Engineer: The target is a bacterial DUF1249 domain-containing protein. The site covers its C-terminal helix and tail, nearby strands and loops, and part of an N-terminal helix.

Target: MLPNILSDYLDRVEQAIQQCSNVYVERYEEEILTSKRANLRIRLRFNQTYLLEINEAIVVADNQLEFLDYRYHFQNEQNQLIFRYDSTPHFPNLPNFPYHKHLPDDVIASDKPEITQVLREAIEVLR

Starting antibody Fv: VH: EVQLVQSGAEVKKPGESLKISCKGSGYTSDYYHIGWVRQMPGKGLEWMGYIFMGNSDTRYSEKFKVQVTISADKSISTAYLQWSSLKASDTAMYYCARRHVGTGEPPVFSVWGQGTLVTVSS VL: DIVMTQTPLSLSVTPGQPASISCRSSQSLLFLADIYLLHWYLQKPGQSPQLLIYEASNRASGVPDRFSGSGSGTDFTLKISRVEAEDVGVYYCMQDLTNPFTFGQGTKVEIK

This is the structural model for those sequences.
Amino acid sequence: MLPNILSDYLDRVEQAIQQCSNVYVERYEEEILTSKRANLRIRLRFNQTYLLEINEAIVVADNQLEFLDYRYHFQNEQNQLIFRYDSTPHFPNLPNFPYHKHLPDDVIASDKPEITQVLREAIEVLR
Amino acid sequence: EVQLVQSGAEVKKPGESLKISCKGSGYTSDYYHIGWVRQMPGKGLEWMGYIFMGNSDTRYSEKFKVQVTISADKSISTAYLQWSSLKASDTAMYYCARRHVGTGEPPVFSVWGQGTLVTVSS
Amino acid sequence: DIVMTQTPLSLSVTPGQPASISCRSSQSLLFLADIYLLHWYLQKPGQSPQLLIYEASNRASGVPDRFSGSGSGTDFTLKISRVEAEDVGVYYCMQDLTNPFTFGQGTKVEIK
């Protein structure tokens, strides 16, 4: 049985995706590694072509969720980057290392967004 | 706030081509939309379409899709609205507007250009 | 296409009195369970449109407190609690939920 904080989080992610119109769920995997550890892997198609990938490595520690790693990647039908948020340590000189956001022509410091914010941004680009 | 400055008024004859511009300033990235709106004399506002400045993807109202071309030159932060063959019914005021994407500002068309009056007559 | 219907189309108001403008959409403007993509613009005589209210109820930066928006689903209202001379112009509601984005017909507000 998963801790309530983790199961509630996974339910909220699923609900947020269900509220998106014109989105096709290509992949939705919740990989439970232990009672306190999960991987979340989601692939969404917007307008049948644009791809949003959501990847999270989640652990429950001290009754809190910790995100060991995350990657939220959005691309157009030509596989060109629109945005990506990740925690990969490639830019040690940016503020708030290793947390950053990629734009088509830039990389900037960024806190970890909530998945609802990521979904909203993807939809805003297309709307 | 950022600013949008449009090209000046145009007086044209039917059948001529035209390209009007909308230049942005005060914004440090291409992560926004520029939309175009038509207002015929004495009439309301009509949405024409937009361009995403980040990748030049365009989206048109079906009404205008065949009539105009929306394009951009990202190196100078400028969007364009273009006709290959003007008609008298194209006589109108044309506005551009910017919609922010991402954090920090509402994702709504909040910054508008001053308008470009296009007059098409014999 | 989502049809946006404004009432009234014209409004003549004594300075200092309230005004109310209705906007009805042909389908729900609900976005992401809790947001309505309904915006209000004012076009003053000889000027470009300017944003007043976004997402049904949020005042844009620099817009006075006398302007407020409300509504949900398909029915929305713009209220001006005390109309001033600078409020004259044409008010438009607008949706940007689906392509094509559409405006209401406009409500002309005049001072008498």
């Amino acid at each position: 049985m998963l801790p309530n904080i983790l199961s509630d989080y996974l339910d909220r992610v699923e609900q947020a995706i269900q509220q998106c119109s014109n989105v096709y769920v290509e992949r939705y995997e919740e990989e439970i590694l232990t009672s306190k550890r999960a991987n979340l892997r989601i692939r969404l198609r917007f307008n049948q072509t644009y791809l949003l990938e959501i990847n999270e490595a989640i652990v429950v520690a001290d009754n809190q969720l910790e995100f060991l790693d995350y990657r939220y990647h959005f691309q157009n039908e030509q596989n060109q980057l629109i945005f990506r948020y990740d925690s990969t340590p490639h830019f040690p000189n940016l503020p708030n290392f290793p947390y950053h956001k990629h734009l088509p022509d830039d990389v900037i410091a960024s806190d970890k967004p909530e998945i609802t914010q990521v979904l909203r941004e993807a939809i805003e680009v297309l709307r | 706030e950022v600013q949008l400055v449009q090209s000046g008024a145009e007086v044209k004859k039917p059948g001529e081509s035209l390209k009007i511009s909308c230049k942005g300033s005060g914004y440090t990235s291409d992560y926004y939309h520029i939309g175009w709106v038509r207002q015929m004399p004495g009439k309301g506002l009509e949405w024409m379409g937009y361009i995403f400045m980040g990748n030049s993807d365009t989206r048109y109202s079906e009404k205008f899709k065949v009539q105009v071309t929306i394009s951009a030159d990202k190196s100078i932060s400028t969007a364009y609205l273009q006709w290959s063959s003007l008609k008298a019914s194209d006589t109108a005021m044309y506005y551009c507007a910017r919609r922010h994407v991402g954090t920090g500002e509402p994702p709504v068309f909040s910054v508008w250009g001053q308008g470009t009056l296009v007059t098409v007559s014999s | 296409d989502i049809v946006m219907t404004q009432t009234p189309l014209s409004l003549s108001v004594t300075p200092g009195q309230p005004a109310s403008i209705s906007c009805r959409s042909s389908q729900s403007l609900l976005f992401l369970a809790d947001i309505y993509l309904l915006h209000w613009y004012l076009q003053k005589p000889g000027q470009s449109p300017q944003l007043l209210i976004y997402e049904a109820s949020n005042r844009a930066s620099g817009v006075p407190d006398r302007f407020s928006g409300s509504g949900s689903g398909t029915d929305f209202t713009l209220k001006i609690s005390r109309v001033e001379a600078e409020d004259v112009g044409v008010y438009y509601c607008m949706q940007d939920l689906t392509n094509p984005f559409t405006f209401g017909q406009g409500t002309k507000v005049e001072i008498k």

Analyst: Every structure and binding effect discussed here is a computed prediction, not a measurement. Binder residues carry VH or VL and are numbered sequentially along each chain; unlabelled residues belong to the target.

Engineer: The first mutant combines VH p.Phe52Leu, VH p.Arg99Asp and VL p.Leu32Asn. VH Phe52 rests on Ile82 and Val125, VH Arg99 hydrogen-bonds to Arg127's backbone despite their like charges, and VL Leu32 touches Arg120. What happens?

Analyst: It scores far below the start, with no reliable pose. Reduced hydrophobic contact or the charge reversal could be responsible.

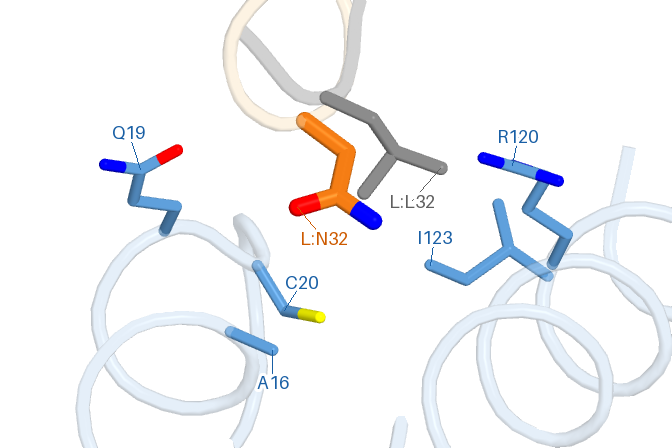
VL p.Leu32Asn near Gln19 and Arg120, with the old side chain gray, the new one orange and target residues blue. In every panel, a dashed line is a polar contact in that particular model; some don't hold up in repeat predictions, and the text doesn't count them.

Engineer: What about VH p.His33Lys, VH p.Gly104Asn and VL p.Phe31Met? VH His33 touches Val125 and bonds to its backbone, VH Gly104 has no steady partner, and VL Phe31 meets Ile123.

Analyst: This scores above the start and becomes the running best. VH Lys33 forms a salt bridge and a backbone hydrogen bond with Glu124, VL Met31 spans Arg120 and Ile123, and VH Asn104 remains free. The charge pairing plausibly helps, though no substitution is isolated.

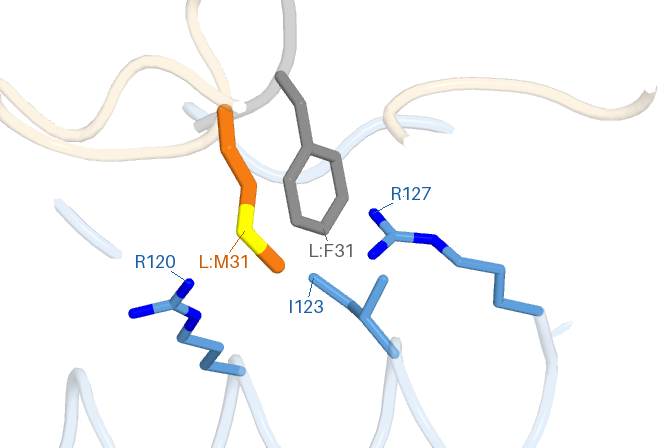
VL p.Phe31Met beside Arg120, Ile123 and Arg127.

Engineer: Next come VH p.Arg59Gln, VH p.Thr103Ile and VL p.Glu55Leu. VH Arg59 bonds to the Leu126 and Arg127 backbones and lies against Arg127. VH Thr103 hydrogen-bonds to Tyr85 amid Pro113, Gln117 and Glu121, while VL Glu55 pairs with Arg120.

Analyst: The mutant scores below the running best. VH Gln59 keeps the backbone bonds without the packing, VH Ile103 keeps the packing without the bond, and VL Leu55 loses the salt bridge. Each loss may contribute.

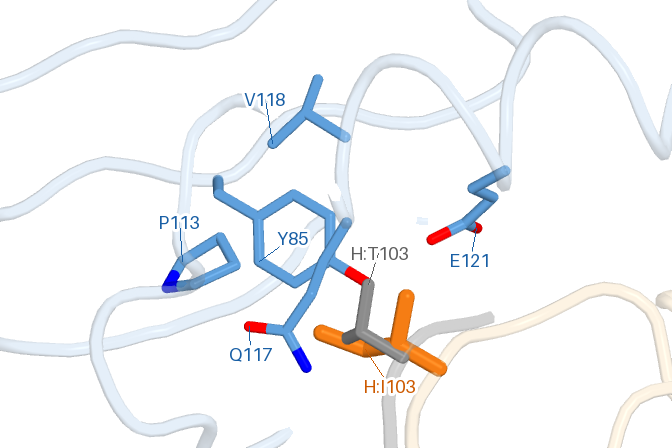
VH p.Thr103Ile among Tyr85, Pro113, Gln117 and Glu121.

Engineer: And VH p.Arg59Asp, VH p.Thr103Asn and VL p.Ala33Gln? The VH residues start with those same contacts, and the backbone of VL Ala33 bonds to Gln19.

Analyst: That scores below the running best. VH Asp59 lets go of the tail, VH Asn103 retains only the Tyr85 bond, and VL Gln33 grazes Gln19 and Thr116. Aspartate is short and cannot donate arginine's hydrogen bonds, which may matter.

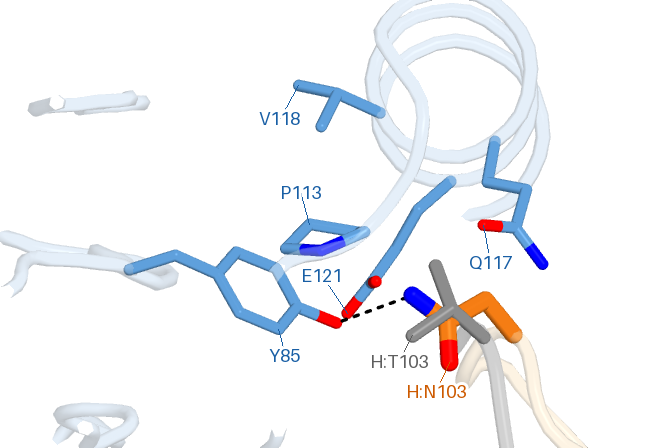
VH p.Thr103Asn near Tyr85, Pro113 and Gln117.

Engineer: Consider VH p.Ser29Thr, VH p.Tyr31Ile and VH p.Arg59Lys. VH Ser29 brushes Leu103, VH Tyr31 covers Leu103 and hydrogen-bonds to Glu121, and VH Arg59 holds the tail.

Analyst: It scores far below the running best, and its placement is uncertain. Losing tyrosine's ring and hydroxyl is one possible cause; lysine also offers fewer hydrogen bonds than arginine.

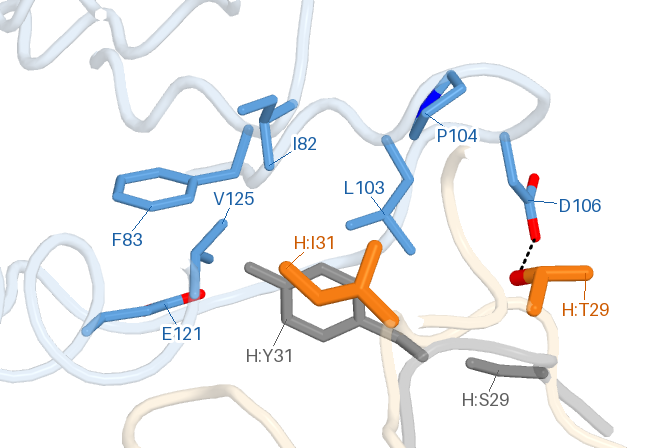
VH p.Tyr31Ile and VH p.Ser29Thr near Leu103 and Glu121.

Engineer: How do VH p.Gly102Ser and VH p.Thr103Val fare? The glycine only skims Tyr85, Lys101 and Glu121; the threonine has its Tyr85 bond and surrounding packing.

Analyst: Together they score above the running best and carry forward. VH Ser102 hydrogen-bonds to Lys101, while VH Val103 sits against Gln117 and Glu121, its backbone bonding to the latter. VH Tyr31 and VH Val101 also reach Val125. These gains apparently outweigh losing threonine's hydroxyl.

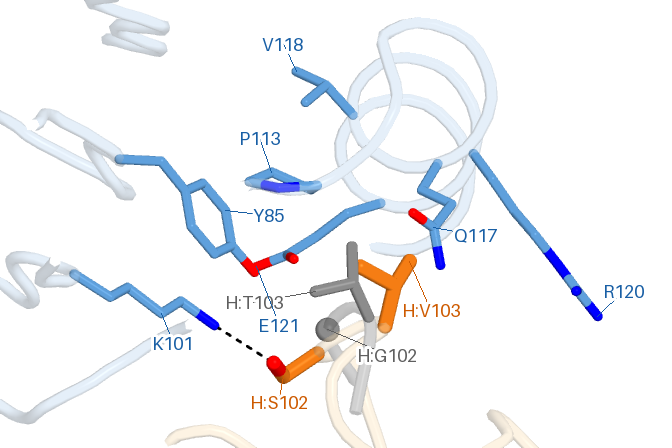
VH p.Gly102Ser and VH p.Thr103Val among Tyr85, Lys101, Gln117 and Glu121.

Engineer: Now take VH p.Val101Tyr, VL p.Met31Phe and VL p.Asp96Glu. VH Val101 touches Glu124 and Val125, VL Met31 touches Arg120, and VL Asp96 bonds through its backbone to Arg127.

Analyst: The result scores far below the running best. The pose shifts: VH Tyr101 reaches Lys101 and Glu121, VL Phe31 adds Ile123, and VL Glu96 pairs with Arg120 but approaches the like-charged Glu124. VH Lys33 loses its salt bridge. The larger side chains may not fit the earlier arrangement.

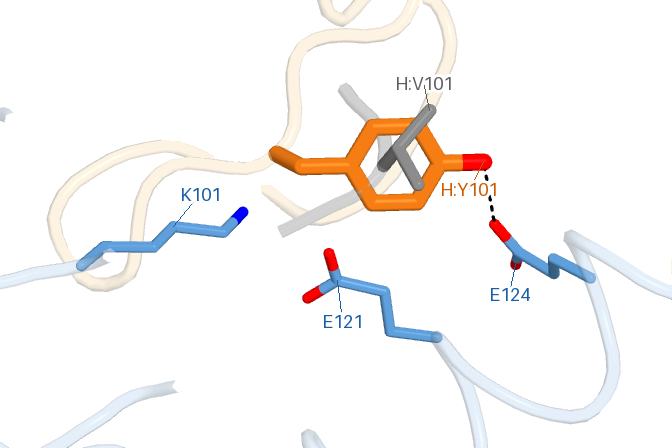
VH p.Val101Tyr near Lys101, Glu121 and Glu124, with the old binder overlaid on the new pose.

Engineer: What of VH p.Tyr31Phe, VH p.Asn104Arg and VL p.Asp96Asn? In the running best, these positions hydrogen-bond to Glu121, Ser110 and Arg127, respectively.

Analyst: This mutant scores far below it, without a dependable pose. Phenylalanine lacks the hydroxyl that meets Glu121, but arginine's bulk or the missing negative charge near Arg127 could also matter.

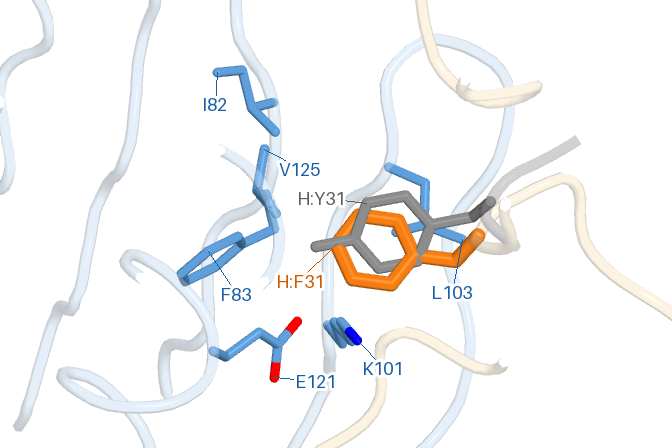
VH p.Tyr31Phe beside Leu103, Glu121 and Val125.

Engineer: And VH p.Tyr50Phe, VH p.Arg59Leu and VL p.Leu97Gly? Both VH residues bond to the tail's backbone and lie against Arg127, which VL Leu97 just brushes.

Analyst: They score far below the running best. VH Phe50 still rests on Arg127, while VH Leu59 and VL Gly97 hardly reach it. Both VH positions lose their hydrogen bonds, suggesting that this stretch of backbone needs polar partners.

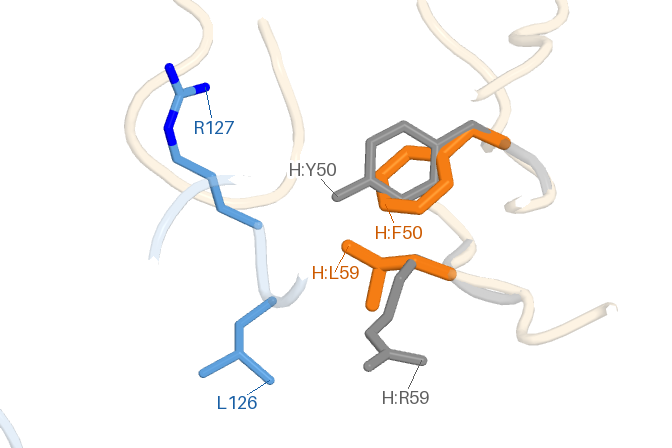
VH p.Arg59Leu and VH p.Tyr50Phe near Leu126 and Arg127, with the old binder overlaid on the new pose.

Engineer: Next are VH p.Arg99Tyr, VH p.Pro107Tyr and VL p.Met31Phe. VH Arg99 now pairs with Glu124, VH Pro107 touches Arg120 and Glu124, and VL Met31 meets Arg120.

Analyst: The combination scores below the running best. VH Tyr99 hydrogen-bonds to Glu124 and Arg127, VH Tyr107 keeps proline's partners, and VL Phe31 adds Ile123 and Arg127. Yet Glu124 loses its salt bridges to VH positions 33 and 99, probably costing more than the rings supply.

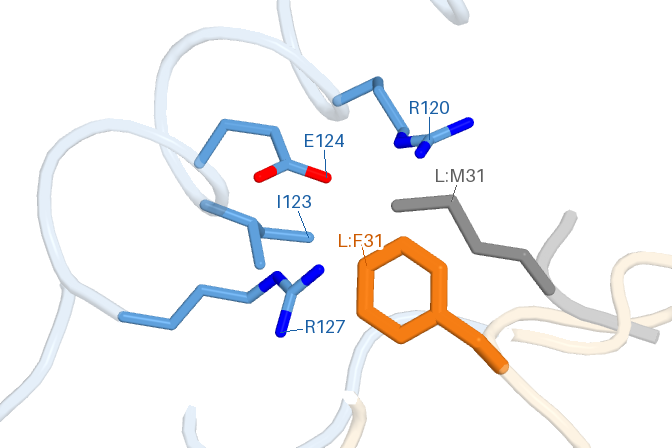
VL p.Met31Phe near Arg120, Ile123 and Arg127.

Engineer: What about VH p.Lys33His, VH p.Phe52Arg and VL p.Leu37Glu? VH Lys33 pairs with Glu124, VH Phe52 covers Val125, and VL Leu37 skims Arg120 and Arg127.

Analyst: It scores far below the running best and yields no trustworthy pose. Histidine supports a pose in the starting design, so suspicion falls more on the new charges, particularly arginine beside hydrophobic Val125.

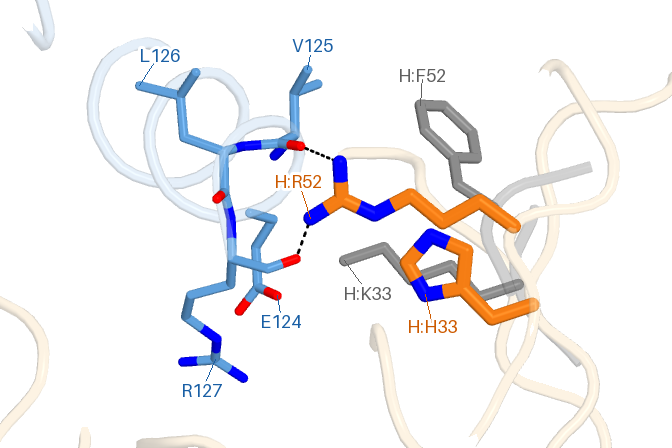
VH p.Phe52Arg and VH p.Lys33His beside Glu124 and Val125.

Engineer: Consider VH p.His100Phe with VL p.Asp96His. VH His100 grazes Glu124, and VL Asp96 has its backbone bond to Arg127.

Analyst: The pair scores below the running best. VH Phe100 finds no steady partner, while VL His96 keeps the bond and leans on Arg127. Removing an acid near that arginine may hurt, as may the accompanying loss of VH Lys33's salt bridge.

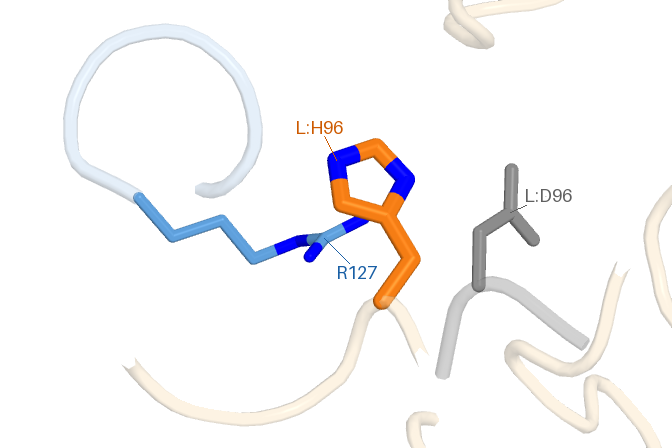
VL p.Asp96His beside Arg127.

Engineer: How about VH p.Pro107Ile, VL p.Leu32Ile and VL p.Phe101Leu? VH Pro107 contacts Arg120 and Glu124, VL Leu32 now touches Gln19, and VL Phe101 rests on Arg127.

Analyst: This scores above the running best and replaces it. VL Ile32 nestles among Gln19, Thr116, Leu119 and Arg120, and VL Asp96 gains a salt bridge to Arg127. VH Ile107 keeps only Glu124, and VL Leu101 scarcely meets Arg127. A closer fit at VL position 32 is a plausible reason, though unisolated.

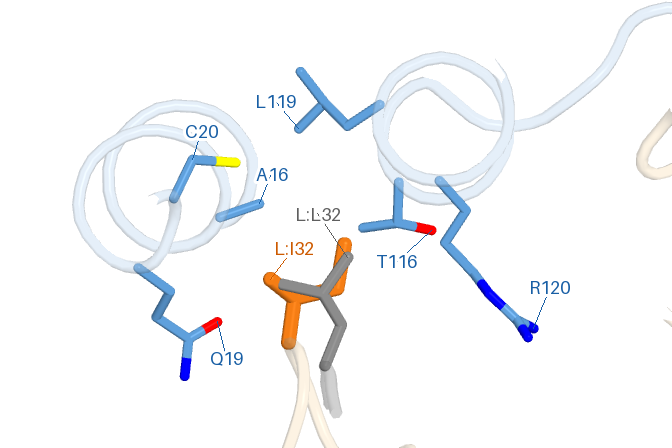
VL p.Leu32Ile among Gln19, Thr116, Leu119 and Arg120.

Engineer: And VL p.Leu97Phe with VL p.Asn99Leu? The leucine brushes Arg127, and the asparagine hydrogen-bonds to it.

Analyst: The mutant scores about level with the running best, which stays. Both new residues only graze Arg127, and VL Ala33 gains contact with Thr116. The lost bond seems dispensable or compensated.

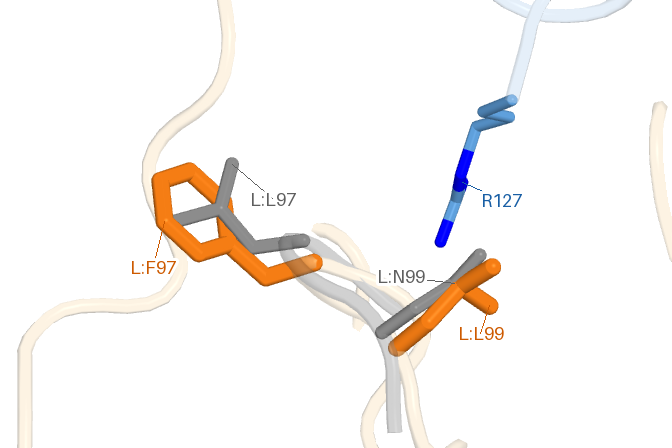
VL p.Asn99Leu and VL p.Leu97Phe near Arg127.

Engineer: What happens with VH p.Phe52Ile and VL p.Ile32Tyr? VH Phe52 covers Val125, and VL Ile32 sits between Gln19 and the C-terminal helix.

Analyst: They score far below the running best. VH Ile52 only skims Val125 and Arg127, and VL Tyr32 trades its packing for a bond to Thr116's backbone. VH Tyr31 also loses Leu103 and Glu121, suggesting that the altered shapes disturb the wider interface.

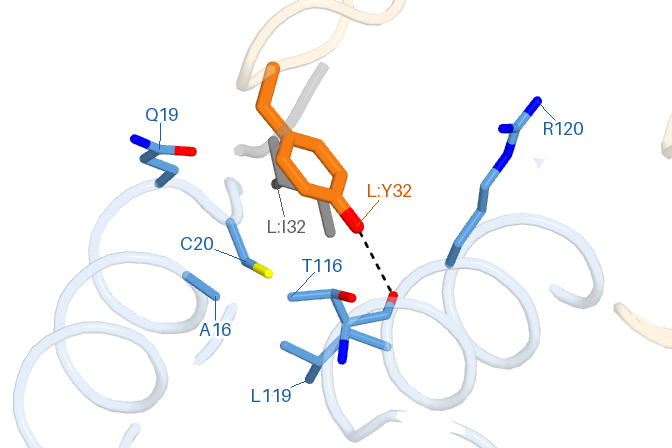
VL p.Ile32Tyr among Gln19, Thr116, Leu119 and Arg120.

Engineer: Which design is best overall?

Analyst: It carries p.His33Lys, p.Gly102Ser, p.Thr103Val, p.Gly104Asn and p.Pro107Ile in VH, with p.Phe31Met, p.Leu32Ile and p.Phe101Leu in VL. It scores far above the start, with a confidently predicted interface.

Final design: VH: EVQLVQSGAEVKKPGESLKISCKGSGYTSDYYKIGWVRQMPGKGLEWMGYIFMGNSDTRYSEKFKVQVTISADKSISTAYLQWSSLKASDTAMYYCARRHVSVNEPIVFSVWGQGTLVTVSS VL: DIVMTQTPLSLSVTPGQPASISCRSSQSLLMIADIYLLHWYLQKPGQSPQLLIYEASNRASGVPDRFSGSGSGTDFTLKISRVEAEDVGVYYCMQDLTNPLTFGQGTKVEIK

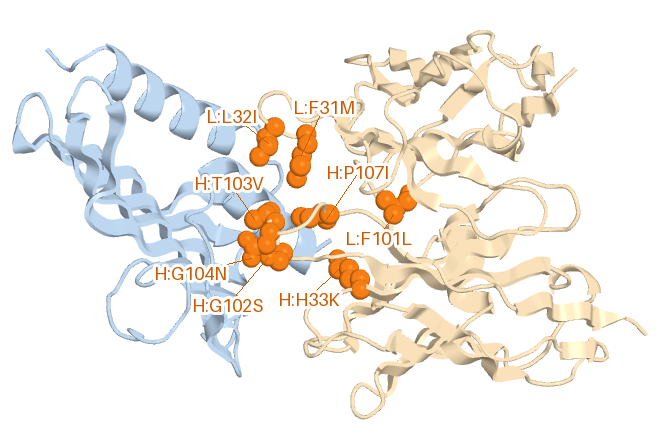
The final complex, with the target pale blue, the binder pale orange and substituted side chains as orange spheres.

Engineer: What does this target want from a binder?

Analyst: The predictions favor matched charges: VH Lys33 and VH Arg99 at Glu124, VL Glu55 at Arg120, and VL Asp96 at Arg127. They favor hydrogen-bond donors too: VH Tyr31 for Glu121, VH Ser102 for Tyr85 and Lys101, and VH Tyr50 and VH Arg59 for the tail's backbone. For packing, they prefer aromatic VH Phe52 over Val125, flexible VL Met31, and compact, branched VH Val101, VH Val103 and VL Ile32 along the helix.

Because the substitutions come in groups, these preferences are inferences. They argue against stripping those donors, breaking the Glu124 salt bridges, placing charge beside Val125, or crowding VH position 101 and VL position 32 with large rings.